Substitutions in a minibinder against pyrethroid hydrolase

The target was pyrethroid hydrolase, with the sequence: MNTFLFVHGAFQGGWCWDQITPALQQKGHKVVAIDLPGSGEDVTPPQDVSLKSYVKKVVSTIEKIDQPVILVGHSMSGMVISQAAEEIPEKIKKLVYVCAFVPENGQAVSDIASGGPKATLNEKDQSLTLIKEFIADDMLNESSEEDLRLFKRNIRPQPVQPFEDKVSLTNIRFGHVPSVYIETTKDRSIPIDLQRQMYATRSFERIYTLDADHFPFYSRKKEFVECLVDIAQPQ

The starting binder was: MRVFYSLRKPYYSEDGDERIDVVAVRDEDAVTISVDGVPVATLPASASIRSALKAARAAAEARGFYQKDGESTFVFGPPDR

Computed backbone of the complex, before any changes:
């Protein structure tokens, strides 16, 4: 039995993991899915959100859990789980990057990203709002119409500051945490070539390949759960 | 040259009859501000998105164009148009 801690990507919330949670629980695993500051049901104003506040939320959640967790980060939250691994490596059993950014020390998302969804920028609160007409093509290009409607209903504006904030990572802390990558070959938000370029920069125990869009937990949920069950197996 | 993000913002003449687009593009070297495709200013590559927006507004206002109800369009990558 393992504890999975899920950290959602941009525009989302803990709700994005709802469809795969029962399958993991049926396999005897504990599932914790958080809302990052300013996301899901969290009420932090977007202008008060930063990578530091994201990492603080993750670290404080891990500290309340009795055993080391399998820490899962989607998309943007590759930055969050990387920094959390620097802060509290001894409480993280394994990092799981789900079509996520893999930063080098000193990088922000804005130093890595190439491609991504179209959004409008609200200058007053410094947030991005997805342009709904493009969501299907930009993000959920392999997901069902029902999942697309669910996604559109639940998304919130994404604070900008976390995209500009840089990670501070070391080989002796972050670098020692075992890591796996789940790549998505039909991803239009983080193209497969960029995913491969990023994860080539460090040593991953395993690369899992899904023929999925940016949301494998919707477009390939059965296969995605199988990856997580395999990741949780003892070596 | 790799483009990391682009931001497009429309500005309007005082009477609203004319429009220009100001585009900020961040690459490895700089954030370049362009008015209707013509570069007019640069900022360090490290400049924040807020600074890029401020520079865009300054470029538009220098030409007699002002912000209205429009919002900026943001993409990680080169501009779509």
């Amino acid at each position: 039995m393992n504890t999975f801690l899920f950290v959602h990507g941009a525009f989302q919330g803990g709700w994005c993991w709802d469809q795969i949670t029962p399958a993991l629980q049926q396999k005897g695993h504990k599932v914790v899915a958080i809302d990052l500051p300013g996301s899901g049901e969290d009420v932090t104003p977007p202008q008060d959100v930063s990578l530091k506040s994201y990492v603080k939320k993750v670290v404080s959640t891990i500290e309340k859990i009795d055993q080391p967790v399998i820490l899962v980060g989607h998309s943007m939250s590759g930055m969050v789980i990387s920094q959390a691994a620097e802060e509290i490596p001894e409480k993280i059993k394994k990092l799981v990057y789900v079509c996520a950014f893999v930063p080098e020390n000193g990088q922000a998302v804005s130093d890595i990203a190439s491609g991504g969804p179209k959004a409008t920028l609200n200058e007053k609160d410094q947030s991005l709002t997805l342009i709904k007409e493009f969501i299907a093509d930009d993000m959920l290009n392999e997901s069902s119409e029902e999942d697309l409607r669910l996604f559109k209903r639940n998304i919130r504006p994404q604070p900008v500051q976390p995209f500009e904030d840089k990670v501070s990572l070391t080989n002796i802390r972050f670098g020692h945490v075992p890591s796996v990558y789940i790549e998505t070959t039909k991803d239009r938000s983080i193209p497969i070539d960029l995913q491969r370029q990023m994860y080539a920069t460090r040593s991953f125990e395993r690369i899992y390949t899904l023929d999925a869009d940016h949301f494998p937990f919707y477009s390939r949920k059965k296969e995605f759960v199988e990856c997580l069950v395999d990741i949780a197996q003892p070596q | 040259m790799r483009v990391f993000y682009s931001l497009r913002k429309p500005y309007y003449s005082e009477d609203g009859d004319e429009r220009i687009d100001v585009v900020a593009v961040r690459d490895e070297d700089a954030v370049t501000i362009s008015v209707d495709g013509v570069p007019v200013a640069t900022l360090p590559a490290s400049a924040s998105i807020r600074s890029a927006l401020k520079a865009a507004r300054a470029a538009a206002e220098a030409r007699g164009f002002y912000q209205k109800d429009g919002e900026s369009t943001f993409v990680f990558g080169p501009p779509d148009r």

All structures and binding effects described here came from computation rather than measurement.

For the binder carrying F74Y, predicted association was disfavored relative to the starting design, which served as the template, the best design so far. Like Phe74, binder Tyr74 paired its backbone with target Ala119 and rested against Leu128. However, binder Phe76 traded target Val109 and Ala113 for Gly116 and Pro117, and binder Leu53 lost target Leu121. The added hydroxyl may have suited this nonpolar site poorly, disturbing nearby packing.

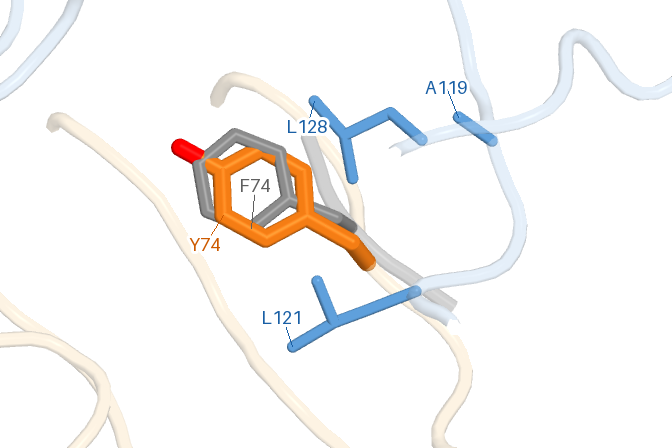
F74Y beside target Ala119, Leu121 and Leu128, with the old side chain gray, the new one orange and target residues blue. Dashes in these pictures mark polar contacts in a single prediction; only those that persist from model to model count as bonds in the text.

Taken together, A47Y+I49Y+E71T appeared to disfavor predicted binding greatly. In the template, binder Ala47 grazed target Glu164, binder Ile49 packed against that glutamate, and binder Glu71 lay against target Thr120. The variant could not be placed reliably. The bulky tyrosines may have crowded the interface, but no single substitution could be blamed.

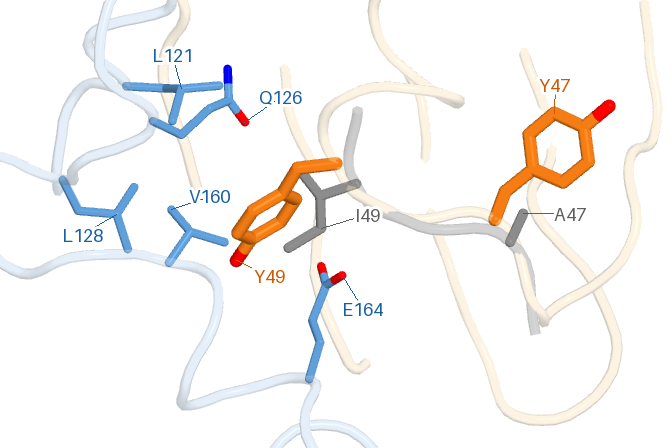
A47Y and I49Y near target Leu121, Val160 and Glu164.

L7V+F74E+V75I seemed to hurt modelled binding severely, leaving no dependable bound structure. Binder Leu7 and Phe74 had covered target Leu121 and Leu128, respectively, while binder Val75 only skimmed the surface. Burying a charge beside a leucine is costly, making Glu74 a plausible but unproven cause.

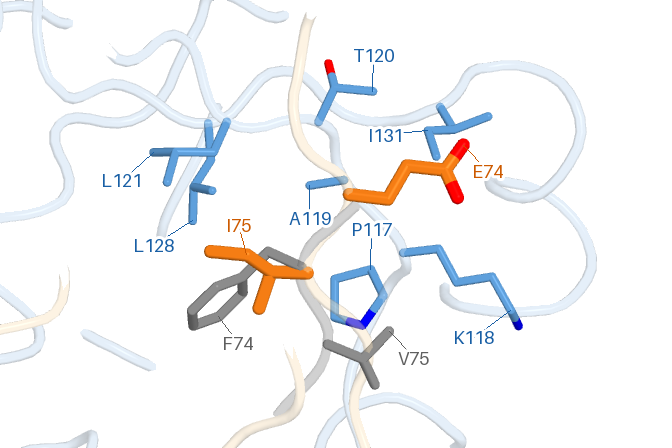
F74E and V75I laid onto the template's pose, near target Lys118, Ala119 and Leu128.

The R57Y+F74K+V75I variant was predicted to bind far less strongly. Its placement was uncertain, but it removed the arginine that linked binder position 57 to target Glu123 through a salt bridge. It also replaced the ring facing target Leu128 with a charged side chain, this time positive. Either change could have contributed.

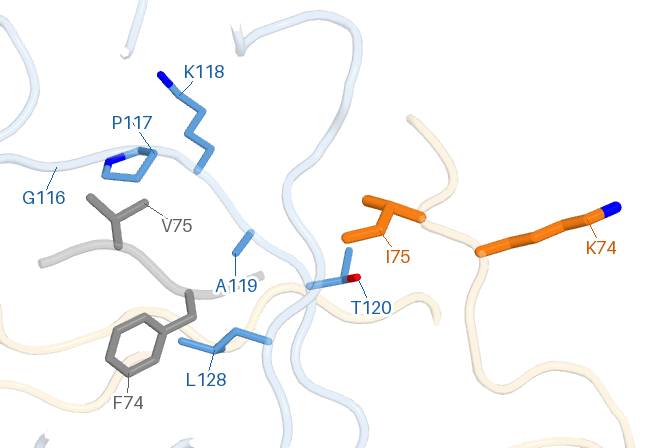
F74K and V75I laid onto the template's pose, near target Lys118, Ala119 and Leu128.

R50Q+S72K+V75I left the design a much weaker predicted binder, again without a trustworthy position on the target. Binder Arg50 had leaned on target Gln126, and binder Ser72 had paired its backbone with target Leu121, where a long lysine might have fitted badly. V75I was common to this variant and the previous two but was never tested alone, so its role remained unresolved.

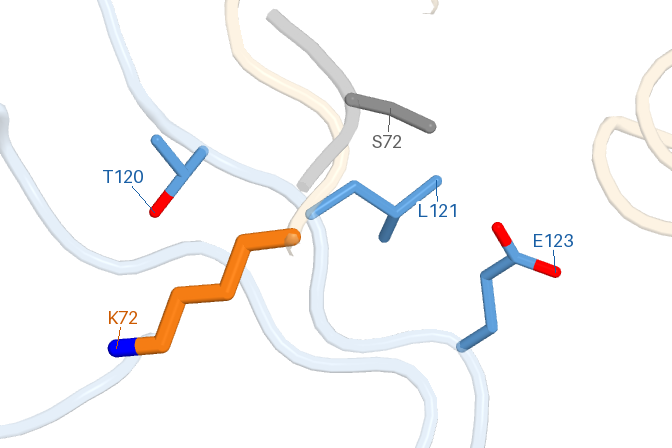
S72K laid onto the template's pose, near target Thr120, Leu121 and Glu123.

For the binder carrying Y5W, computed association was favored over the still unchanged template. Binder Tyr5 had made no persistent contact, whereas the larger Trp5 just reached target Ser110. Binder Leu7 meanwhile lost its packing against target Leu121. These small shifts did not clearly explain the gain. The variant became the template.

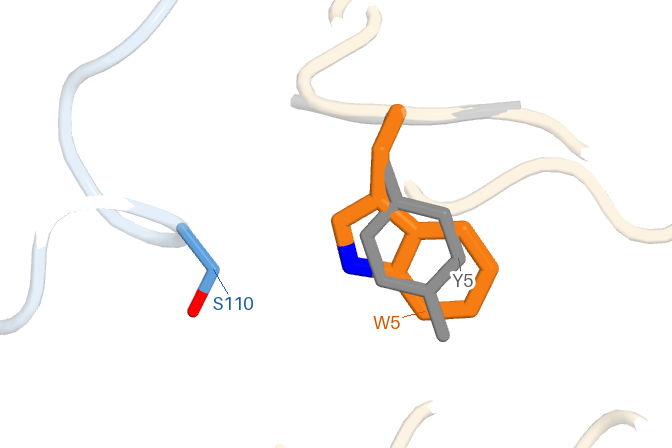
Y5W beside target Ser110.

Taken on its own, V25A appeared binding-neutral in the prediction. Neither valine nor alanine at this binder strand position engaged the target steadily, and the loss of packing between binder Glu71 and target Thr120 had no evident cost. The template kept Val25.

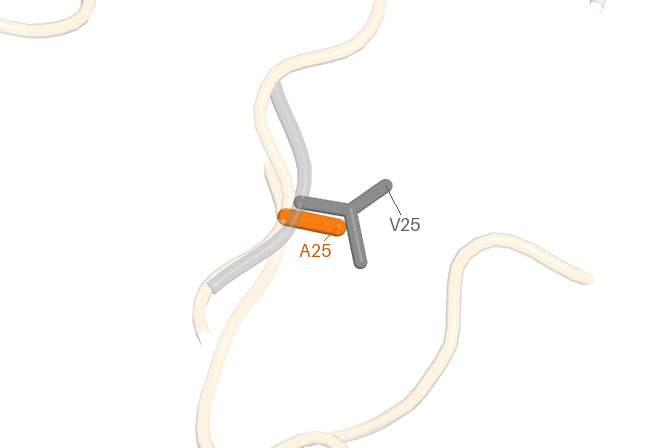
V25A, with no target residue near enough to draw.

R2K seemed not to matter for predicted binding. In the binder's N-terminal loop, Lys2 hydrogen-bonded to the backbone of target Ile112 as Arg2 had, suggesting that either donor could serve. A backbone bond between binder Gly70 and target Glu123 disappeared without apparent penalty. Arg2 was retained.

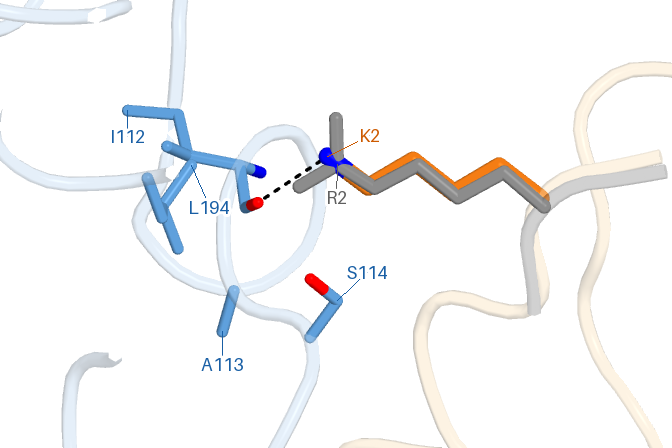
R2K near target Ile112, Ala113 and Ser114.

The M1K+A30R+K54E variant was expected to bind more strongly and became the template. These binder positions, in a loop, a strand and the helix, respectively, had no lasting target contact before or after. The only new feature placed binder Arg81 near the likewise positive target Lys118, so the contacts did not account for the improvement.

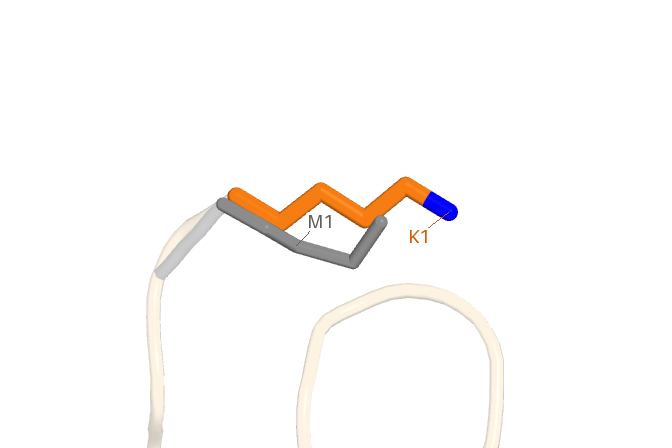
M1K, with no target residue close enough to show.

R81M left the design an equally good binder by prediction and was not adopted. The binder's terminal Arg81 had formed a salt bridge with target Asp138 and hydrogen bonds with Gly116 and Lys118, whereas Met81 made no stable contact. Relief of repulsion from target Lys118 may have offset the losses, or bonds from a mobile chain end may have been worth little.

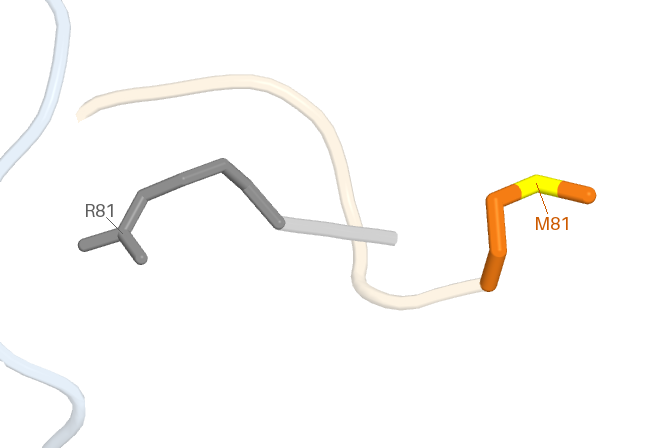
R81M, with the old binder laid onto the new pose and no target residue within drawing range.

For the binder carrying F4V, predicted association was strongly disfavored relative to the template. On the binder's first strand, Phe4 had lain across target Asp111 and Ile112, while Val4 met Ser110 instead. Binder Phe76 also lost target Val109. New contacts elsewhere, including binder Leu7 with target Leu121, did not compensate, suggesting that this site needed the broad surface of a ring.

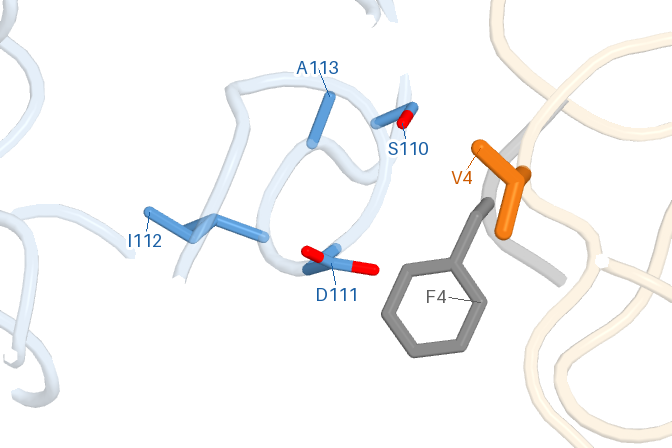
F4V beside target Ser110, Asp111, Ile112 and Ala113.

Taken as a set, F4Y+I49L+Q67E appeared to disfavor computed binding and was discarded. Binder Tyr4 preserved the ring's contacts, and binder Leu49 kept its backbone hydrogen bond to target Glu164 while its packing moved to Val160. Binder Glu67 put a negative charge near target Glu123, which the neutral Gln67 had only brushed. Repulsion was a reasonable explanation, although the substitutions were not separated.

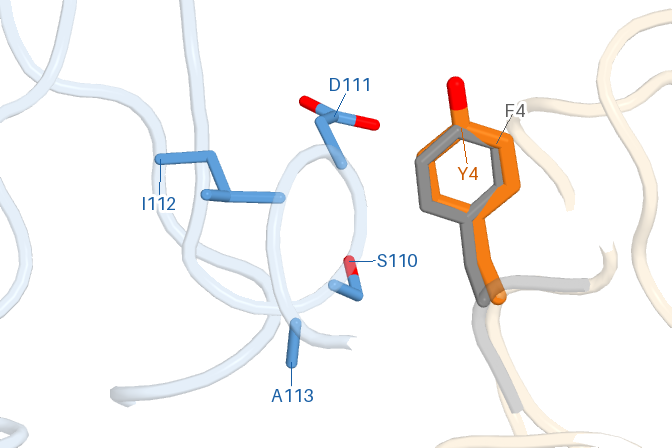
F4Y beside target Ser110, Asp111, Ile112 and Ala113.

L53A seemed to help predicted binding and was carried into the template. In the binder's helix, Leu53 had touched target Leu121 and Glu123. Ala53 kept only the latter, but binder Leu7 and Ile49 now closed against target Leu121. Binder Ser72 exchanged its backbone pairing with target Leu121 for a bond to Thr120, while binder Gly70 and Glu71 lost contacts. The smaller side chain may have let its hydrophobic neighbors settle around the target leucine.

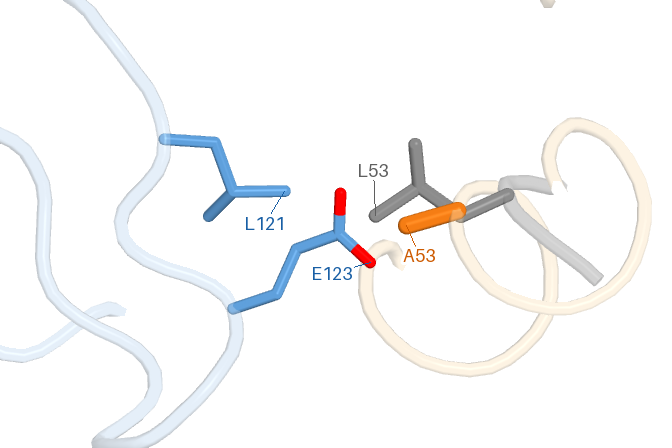
L53A beside target Leu121 and Glu123.

The S48N variant was predicted to bind about as strongly as the template and was not kept. Serine and asparagine at this binder loop position both only grazed target Glu164, consistent with a peripheral site that accepted either polar side chain.

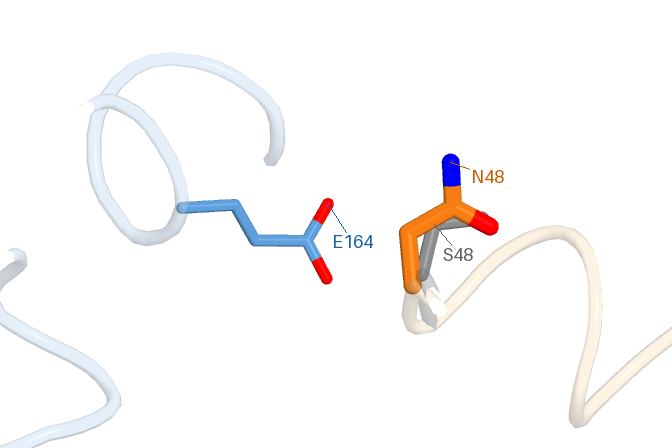
S48N near target Glu164.

R26E+G70Q+F76L left the design a far weaker binder in the model. Binder Arg26 had bonded to the backbone of target Ser110 and formed a salt bridge with Asp111, and the oppositely charged Glu26 did neither. Binder Leu76 retained target Ala113 and Phe163 but lost Val109 and Ser110, while binder Gln70 made only glancing contacts. Lost charge pairing and reduced packing probably both contributed.

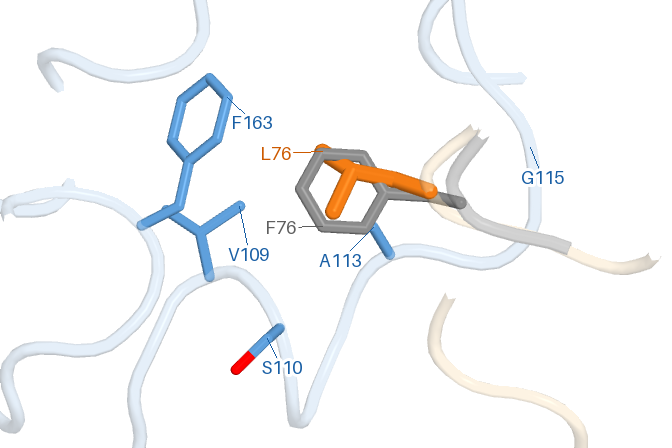
F76L among target Val109, Ser110, Ala113, Gly115 and Phe163.

For the binder carrying F76T, computed association was disfavored relative to the template. Binder Thr76 kept the backbone bond to target Gly115 and the contact with Ala113, and added hydrogen bonding to Gly116. It no longer reached target Val109, Ser110 or Phe163, however. The new polar bonds apparently could not replace a large ring in this mostly hydrophobic patch.

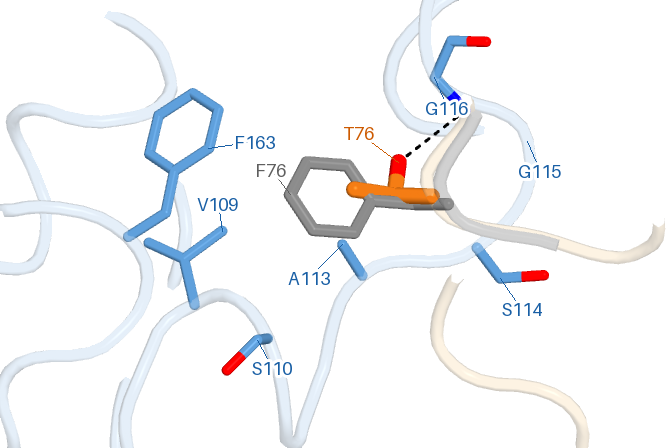
F76T among target Val109, Ala113, Gly115, Gly116 and Phe163.

The best design overall carried M1K+Y5W+A30R+L53A+K54E, had a confidently modelled interface, and was predicted to bind far better than the start. Its sequence was: KRVFWSLRKPYYSEDGDERIDVVAVRDEDRVTISVDGVPVATLPASASIRSAAEAARAAAEARGFYQKDGESTFVFGPPDR

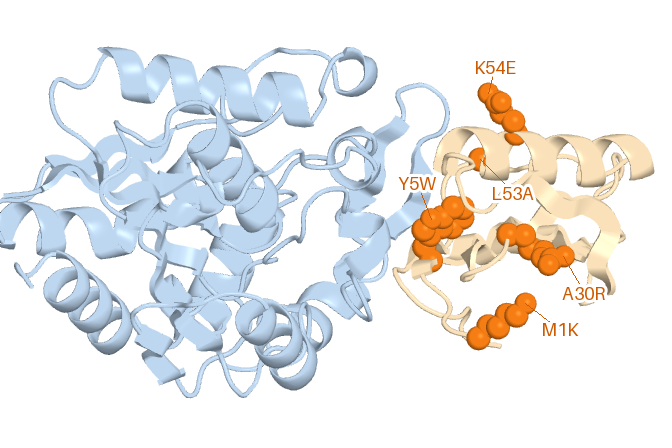
The final complex, with the target pale blue, the binder pale orange and side chains that differ from the start as orange spheres.

The predictions favored a binder with phenylalanine at position 4 against target Asp111, at 74 against target Leu128, and at 76 against target Val109, Ala113 and Phe163. Backbone bonds from the latter two to target Ala119 and Gly115 accompanied this packing but seemed insufficient alone. Around target Leu121, the preferred arrangement combined hydrophobic binder Leu7 and Ile49 with a small residue at 53. Binder Trp5 and the M1K+A30R+K54E set were also favored, for reasons the contacts left unclear.

The best design met the target's acidic residues with positive side chains, binder Arg26 at target Asp111 and binder Lys9 and Arg57 at target Glu123, although none was tested in isolation. Either arginine or lysine served at binder position 2. The predictions argued against shrinking binder Phe4 or Phe76 or making position 74 more polar and, less certainly, against placing acidic residues opposite target Asp111 or Glu123.